Scientist: What stands out on this target, dihydroneopterin aldolase from Chlamydiia, is a helix lysine with acidic neighbours. Which residues are we discussing?

Colleague: These are the sequences, numbered sequentially along each chain.

Target: MLGIVGFKNYRLSCIIGVYPYERKHPQELSIDVCYEIDFALITLSDDLSKAVCYASLAEFCSQVAQEGAYQMLETLAHELVLKLADKFSLHWVKVMIRKEKAISLASCTFVELEYGNRLST

Starting antibody, HC then LC: VH: EVQLVESGGGLVQPGGSLRLSCSASGFTFNNYSMHWVRQVPGKGLVWISFTDYNGVETAYADSVRGRFIISRDNAKNTLYLEMNNLRGEDTAVYYCAREFFGLADWGQGTLVTVSS VL: DIQLTQSPDSLAVSLGERATINCKSSQSLLDGFSRVMKLNWYQQRPGQPPRLLIHWASKRASGVPDRFSGSGFGTDFTLTITSLQAEDVAIYYCQQSLSHPWTFGQGTKLEIK

A model of the two together, with the target as the first chain:
């Protein structure tokens, strides 16, 4: 039984963007992450040591963003999907990154990127 | 370009100690788990140790547990292997490897010879 | 520890033909939570460090030609090389990444007949 899990609106602070003030002042991003797992094997064991911890995924997202200090959201999204898939052995993962106030009349700009293939579809 | 360069190999007597270093460049070192793998010349590959991206989680092969210590200095982009109480069976080429969907990048290796 | 046994220990195959290398694990390599098979394949040419060919049993690593393919489930895995070329002369290793300590198969030497 395959299902999707993850988190939405994880807020983190990092250096992102190309303008001089952006290179010196951290900005807040909001990140959604979702991935596919097999629920039947997890629920059979009910063993937390066998499950992917949401806090670990979120903390790793913060590290990738903060250590990378990327210029483009697209670069951060690309690095995140690959590194998440690798570190947590995810056959499918999708991220959405939102950056507020980049356009005055829009609530945010965003990038959505996925890696791998869903087995349930 | 990902580069891993091992150093610190050489000749050492049984019971001696040696510290291997692996200098990393071309990637964000702090985002990857790192491994040591050895190979006796003419023989197969043997996994030795790993450390997680932040150095908190480590693991060792039974043959080296208690004698070898893996560590990393993320500020210097360097992986270390401290080898203590060396034995003849520790003679091998030691490779540093980056984990990225398997052991995707390898150094050239450094030879450790344990002989009297 | 998870033991990996490769077969054959060596083989000779003509240029342009197909080579098949098997790897058998002492226990299943299925990661029950992520549903990937934690089995990798490496190539080691003479005098060189190993090169990752396949991860998760069937996923080619970056820059690996299409003539290399992996398959398998549970305990039984296969590396297939089609249209064999001279540069494919090497020792091939399977490796499990399901649990520590990580382990390698004993290696399979591939030669041109």
């Amino acid at each position: 039984m395959l299902g999707i899990v993850g988190f939405k609106n994880y807020r983190l602070s990092c250096i992102i963007g190309v303008y001089p003030y952006e290179r010196k002042h951290p900005q807040e991003l909001s990140i959604d992450v979702c991935y596919e797992i097999d629920f039947a094997l997890i629920t059979l064991s009910d063993d937390l040591s066998k499950a992917v911890c949401y806090a670990s995924l979120a903390e790793f997202c913060s590290q990738v963003a903060q250590e990378g200090a990327y210029q483009m959201l697209e670069t951060l999204a690309h690095e995140l999907v690959l590194k998440l898939a690798d570190k947590f052995s995810l056959h499918w993962v999708k991220v959405m990154i939102r950056k507020e106030k980049a356009i005055s009349l829009a609530s945010c700009t965003f990038v959505e990127l996925e890696y791998g293939n869903r087995l349930s579809t | 370009e990902v580069q891993l360069v091992e150093s610190g190999g050489g000749l050492v007597q049984p019971g001696g100690s040696l510290r291997l270093s692996c200098s990393a460049s071309g990637f964000t070192f702090n985002n990857y788990s790192m491994h040591w793998v050895r190979q006796v010349p003419g023989k197969g590959l043997v996994w030795i140790s790993f450390t997680d991206y932040n150095g908190v989680e480590t693991a060792y092969a039974d043959s080296v547990r208690g004698r070898f210590i893996i560590s990393r200095d993320n500020a210097k982009n360097t992986l270390y292997l401290e080898m203590n109480n060396l034995r003849g069976e520790d003679t091998a080429v030691y490779y540093c490897a980056r984990e990225f969907f398997g052991l995707a990048d390898w150094g050239q290796g450094t030879l450790v010879t344990v002989s009297s | 520890d998870i033991q990996l046994t490769q077969s054959p220990d060596s083989l000779a195959v003509s240029l342009g033909e197909r080579a098949t290398i098997n790897c058998k694990s002492s226990q299943s390599l299925l990661d029950g939570f992520s549903r990937v098979m934690k089995l990798n394949w490496y190539q080691q040419r003479p005098g060189q460090p190993p090169r990752l060919l396949i991860h998760w049993a069937s996923k080619r690593a970056s820059g690996v030609p299409d003539r290399f393919s992996g398959s398998g489930f549970g305990t039984d895995f296969t590396l297939t090389i089609t249209s064999l070329q001279a540069e494919d002369v090497a020792i091939y290793y399977c490796q499990q990444s399901l649990s520590h300590p990580w382990t390698f198969g004993q290696g399979t030497k591939l030669e041109i007949k």

The lysine is Lys83. Residues marked HC or LC are the antibody's; unmarked ones are the target's. Nothing here was measured: structures and binding effects alike are a model's predictions.

Scientist: The starting design is the first baseline. What does the mutant HC Tyr32Glu + HC Phe101Trp + LC Trp56Ser do, changing CDR-H1, CDR-H3 and CDR-L2?

Colleague: Predicted affinity falls sharply, so the baseline stays. HC Tyr32 hydrogen-bonds to Lys83, HC Phe101 packs against Ala85, Asp86 and Tyr115, and LC Trp56 covers Ser89. The model finds no reliable placement for the mutant. Serine is probably too small to replace tryptophan's surface, but the three mutations can't be separated.

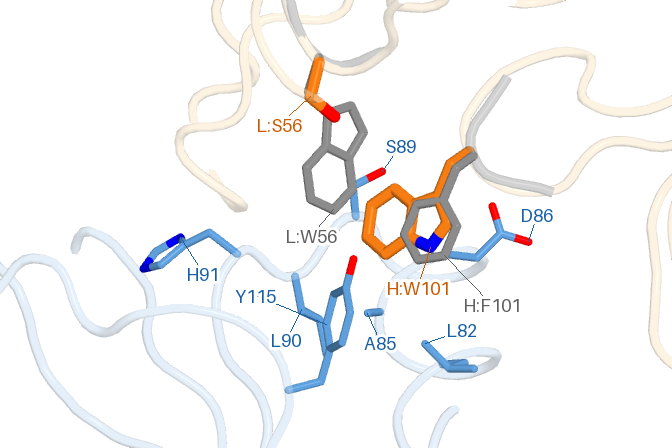
HC Phe101Trp and LC Trp56Ser near Leu82, Ala85, Asp86, Ser89, Leu90, His91 and Tyr115, with old side chains gray, new ones orange, target residues blue, and the mutant laid onto the earlier pose. Here and below, any dashes link polar atoms that lie close in one sampled model; some don't hold up in repeat predictions, and the text doesn't count them.

Scientist: And HC Asn31Asp alone, in CDR-H1?

Colleague: It is predicted to boost binding, and becomes the baseline. HC Asn31 packs against Val64 and Lys83. HC Asp31 keeps the Lys83 contact, adds a salt bridge to it, and hydrogen-bonds to Gln63. HC Tyr32 loses its hydrogen bond to Lys83, yet the opposite charge likely more than compensates.

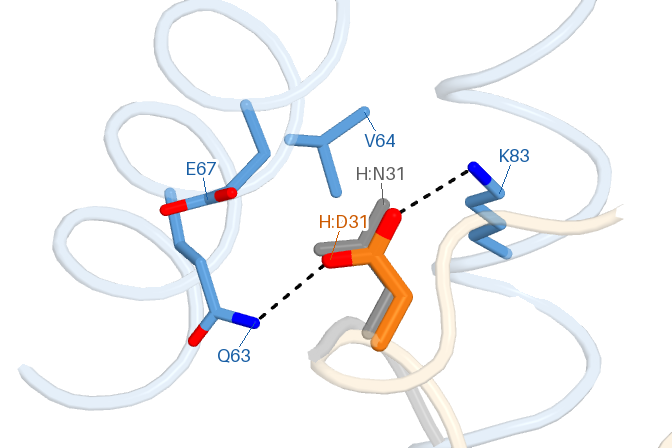
HC Asn31Asp beside Gln63, Val64, Glu67 and Lys83.

Scientist: Now three neighbours in CDR-L1: LC Asp31Asn + LC Gly32Ser + LC Ser34Asn.

Colleague: The mutant's predicted affinity is far lower, and the baseline holds. LC Asp31 has no lasting contact and LC Gly32 only grazes Asp38 and Leu41. LC Ser34 does more: its side chain hydrogen-bonds to the backbone of Ser89, and its own backbone to His91. The mutant has no trustworthy pose, so the contacts don't show which mutation is to blame.

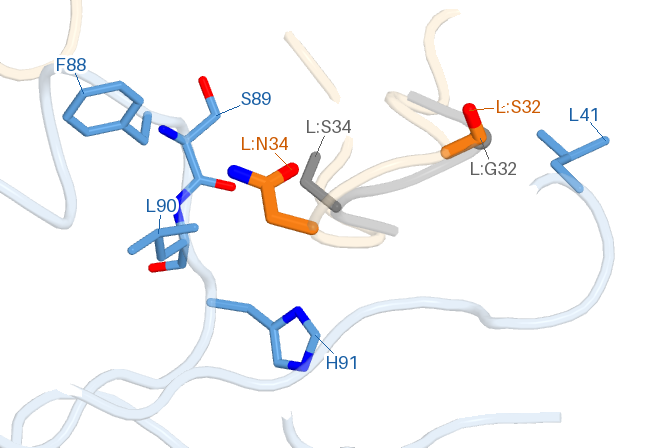
LC Gly32Ser and LC Ser34Asn near Leu41, Phe88, Ser89, Leu90 and His91, laid onto the earlier pose.

Scientist: What about LC Gly32Ser with LC Phe33His instead?

Colleague: Binding is predicted to improve, and this pair joins the baseline. LC Ser32 now packs against Leu41. LC Phe33 sits on Ile42 and Lys50, with a backbone-to-backbone hydrogen bond to Asp38; LC His33 rests on Ile37 and Val52 instead. Histidine, smaller than phenylalanine but still aromatic, may suit this pocket better, though the pair was tried together.

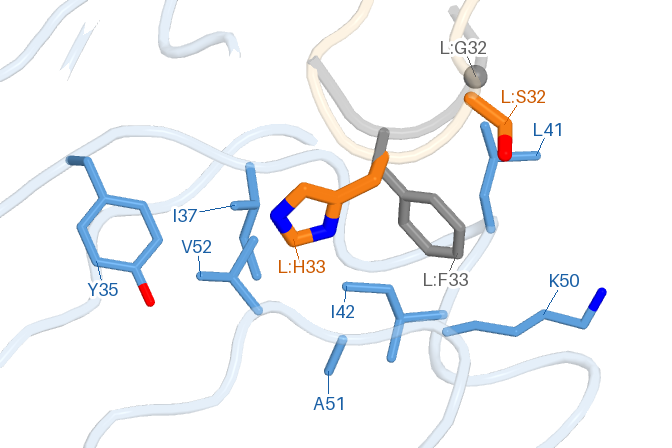
LC Gly32Ser and LC Phe33His near Tyr35, Ile37, Leu41, Ile42, Lys50, Ala51 and Val52.

Scientist: LC Val36Ile adds just one carbon in CDR-L1. Does that register?

Colleague: Strongly: it is predicted to diminish binding by a large margin, and the baseline is kept. Both side chains pack against His91, so the local contact explains nothing. The losses appear on the other chain, where HC Asn30 gives up its contacts with Gln63 and Glu67. Perhaps the extra bulk shifts the antibody slightly.

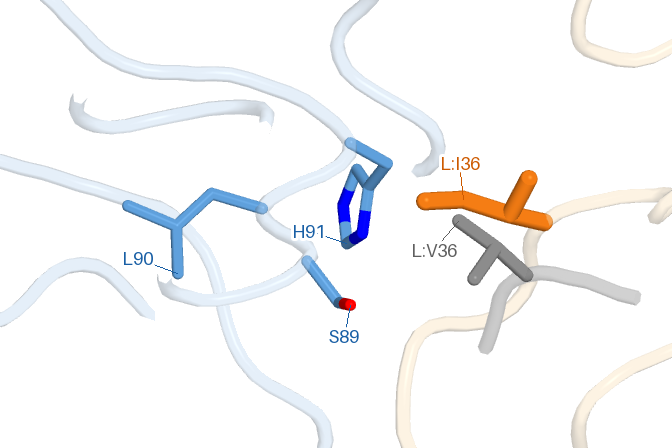
LC Val36Ile beside Ser89, Leu90 and His91.

Scientist: Next, HC Thr28Lys + HC Phe100Asn + LC His33Ser, spread over CDR-H1, CDR-H3 and CDR-L1.

Colleague: Predicted affinity drops steeply; the baseline is unchanged. HC Lys28 makes only slight contact with Glu67, much as HC Thr28 does. HC Phe100 packs against Leu82 and Asp86, while HC Asn100 only grazes Asp86. LC Ser33 regains the backbone hydrogen bond to Asp38 but loses Ile37 and Val52. Lost aromatic surface is a likely cause, at one position or both.

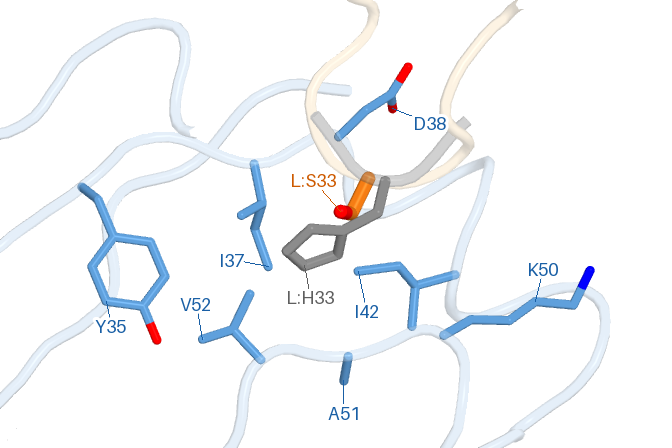
LC His33Ser near Tyr35, Ile37, Asp38, Ile42, Lys50, Ala51 and Val52.

Scientist: HC Asp52Tyr, in CDR-H2?

Colleague: This mutant is predicted to bind far more weakly, so it is dropped. HC Asp52 has no steady contact with the target, and the model can't place HC Tyr52 with confidence. The contacts leave the size of the fall unexplained.

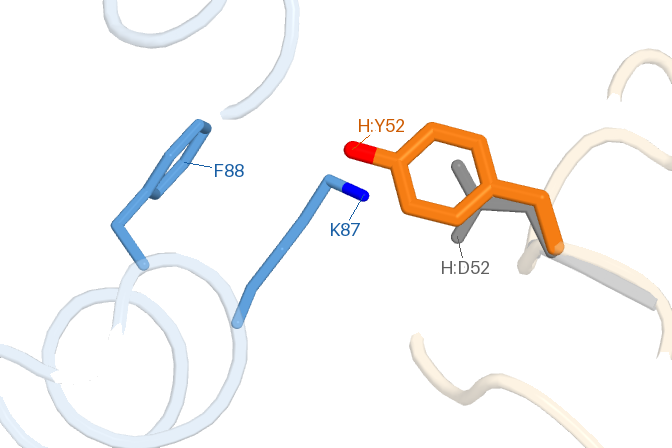
HC Asp52Tyr near Lys87 and Phe88, laid onto the earlier pose.

Scientist: Then HC Tyr32Phe + HC Tyr53Arg + HC Phe101Leu, one in each heavy-chain CDR.

Colleague: Again a large predicted loss of affinity, and the baseline stands. HC Tyr32 packs against Lys83, HC Tyr53 against Phe60, Gln63 and Lys87, and HC Phe101 against Leu82, Ala85, Asp86 and Tyr115. No dependable pose emerges for the mutant. HC Arg53 would bring positive charge towards Lys87, a plausible contributor, but the mutations aren't isolated.

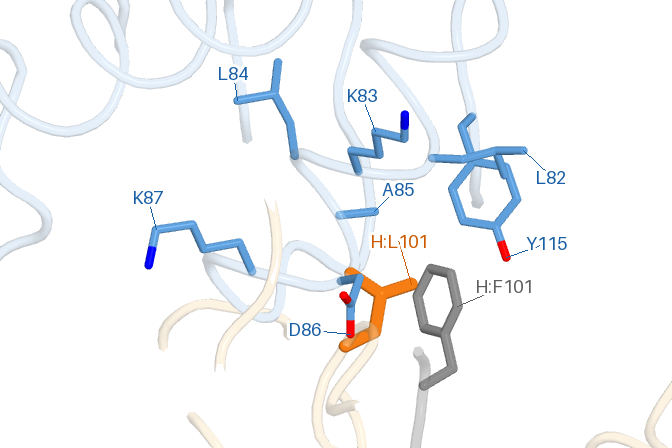
HC Phe101Leu near Leu82, Lys83, Leu84, Ala85, Asp86, Lys87 and Tyr115, laid onto the earlier pose.

Scientist: HC Phe101Tyr + LC Trp56Asp keeps an aromatic in CDR-H3 but puts an acid in CDR-L2. How does it fare?

Colleague: Its predicted affinity is lower, though not drastically, and the baseline remains. HC Tyr101 keeps most of the packing, loses Ala85, and gains a side-chain hydrogen bond to the backbone of Leu82. LC Trp56 covers Ser89, Leu90 and His91; LC Asp56 touches nothing steadily. That lost surface probably matters, though the pair can't prove it.

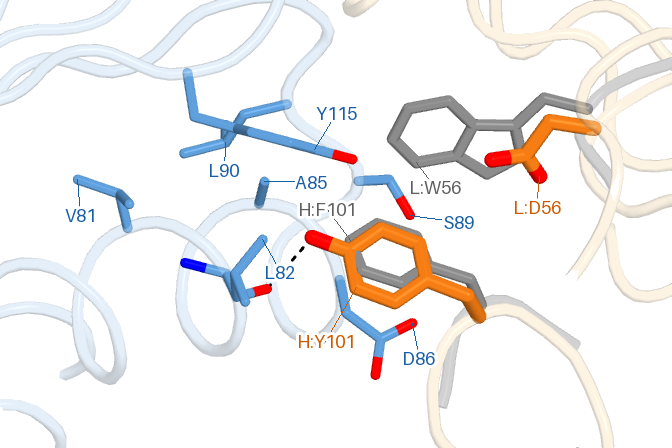
HC Phe101Tyr and LC Trp56Asp near Val81, Leu82, Ala85, Asp86, Ser89, Leu90 and Tyr115.

Scientist: HC Tyr53Trp, a larger aromatic in CDR-H2?

Colleague: Predicted affinity is essentially unchanged, so the mutation isn't carried forward. HC Trp53 keeps Phe60, Gln63 and Lys87 and adds Glu59. Either aromatic seems to fill this spot adequately.

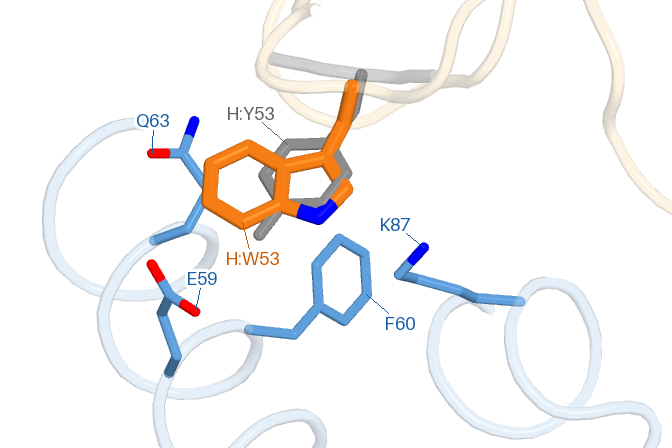
HC Tyr53Trp beside Glu59, Phe60, Gln63 and Lys87.

Scientist: Back to CDR-L1 with LC Ser34Leu + LC Val36Gln.

Colleague: It is predicted to diminish binding severely, leaving the baseline in place. LC Ser34 hydrogen-bonds at Ser89 and His91, and LC Val36 packs against His91. The mutant has no credible pose. Leucine's side chain can't hydrogen-bond to the Ser89 backbone, a likely part of the problem.

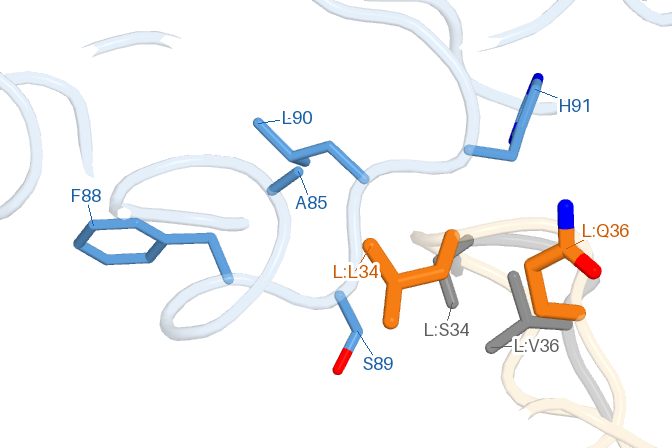
LC Ser34Leu and LC Val36Gln near Ala85, Phe88, Ser89, Leu90 and His91, laid onto the earlier pose.

Scientist: And LC Leu30Arg + LC Asp31Asn + LC Ser34Asn?

Colleague: Predicted affinity rises, and all three enter the baseline. LC Leu30 has no steady contact; LC Arg30 forms a salt bridge with Asp38 and packs against Leu41. LC Asn31 still makes only light contacts. LC Asn34 keeps the side-chain hydrogen bond to the Ser89 backbone and packs against His91. Nearby, LC Ser32 gains a hydrogen bond to the backbone of Lys50. The new charge pairing is a reasonable explanation, but not an isolated one.

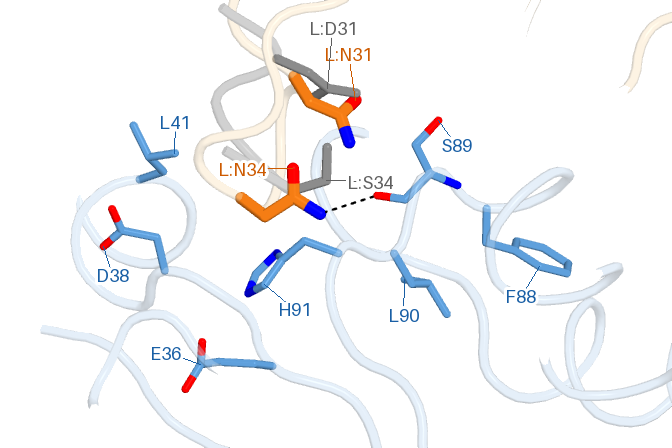
LC Asp31Asn and LC Ser34Asn near Glu36, Asp38, Leu41, Phe88, Ser89, Leu90 and His91.

Scientist: Try HC Thr28Gly + HC Asn30Leu + LC Asn34Asp.

Colleague: Predicted affinity is much lower, and the baseline stays put. HC Thr28 packs against Glu67. HC Asn30 hydrogen-bonds to Glu67, and through its backbone to Gln63. The mutant's placement is unreliable. HC Leu30 has no polar side chain to offer Glu67, which may contribute.

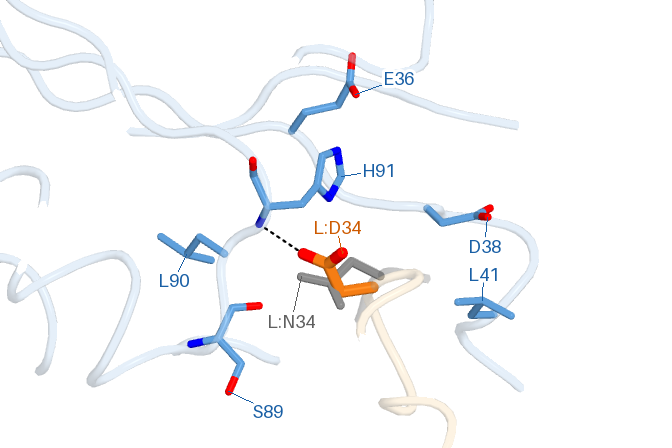
LC Asn34Asp near Glu36, Asp38, Leu41, Ser89, Leu90 and His91.

Scientist: HC Asn30Lys + HC Asp31Asn + HC Phe101Leu?

Colleague: A large predicted fall, so the baseline is retained. HC Asp31 holds its salt bridge with Lys83, and neutral asparagine can't make one. That probably hurts, but the other two mutations also alter contact residues, and no firm pose exists.

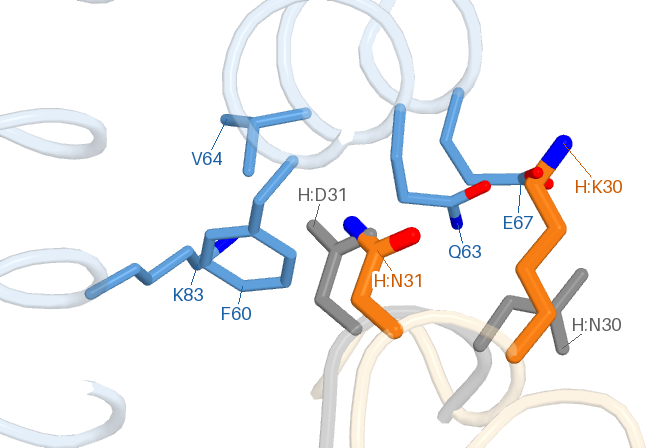
HC Asn30Lys and HC Asp31Asn near Phe60, Gln63, Val64, Glu67 and Lys83, laid onto the earlier pose.

Scientist: So which design comes out on top?

Colleague: The baseline set by the LC Leu30Arg mutant, which also carries HC Asn31Asp, LC Gly32Ser and LC Phe33His. Its predicted affinity is far higher than the starting design's.

Final design, HC then LC: VH: EVQLVESGGGLVQPGGSLRLSCSASGFTFNDYSMHWVRQVPGKGLVWISFTDYNGVETAYADSVRGRFIISRDNAKNTLYLEMNNLRGEDTAVYYCAREFFGLADWGQGTLVTVSS VL: DIQLTQSPDSLAVSLGERATINCKSSQSLRNSHNRVMKLNWYQQRPGQPPRLLIHWASKRASGVPDRFSGSGFGTDFTLTITSLQAEDVAIYYCQQSLSHPWTFGQGTKLEIK

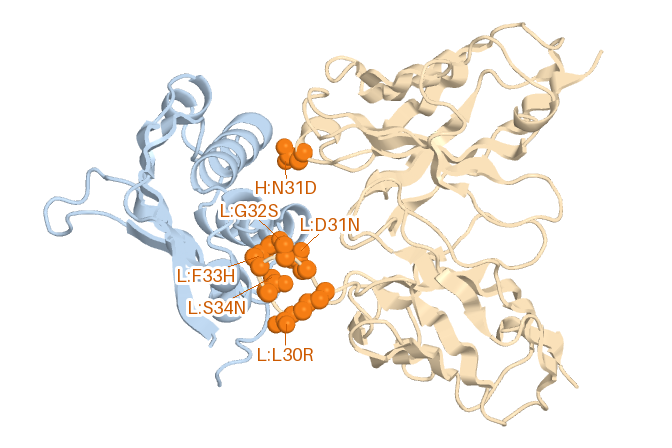
The whole final complex, with the target pale blue, the antibody pale orange, and side chains that differ from the start shown as orange spheres.

Scientist: What does this target want from a binder?

Colleague: The predictions favor an acid at HC 31 for Lys83, the best-isolated gain, beside a polar HC Asn30 facing Gln63 and Glu67. They favor aromatics at HC 53, where tyrosine and tryptophan do equally well, and at HC 100 and 101 along Leu82 to Asp86. On the light chain, they favor LC Trp56 over Ser89 to His91, LC Arg30 and LC Arg35 for Asp38, LC His33 by Ile37 and Val52, and a small polar residue at LC 34. Context matters there: LC Asn34 sits in one failed mutant and in the final design.

Scientist: And what should be avoided?

Colleague: On single-mutation evidence, LC Val36Ile and HC Asp52Tyr. With less certainty, because other mutations came along, avoid positive charge at HC 53, leucine at HC 101 or LC 34, and small or acidic replacements for LC Trp56.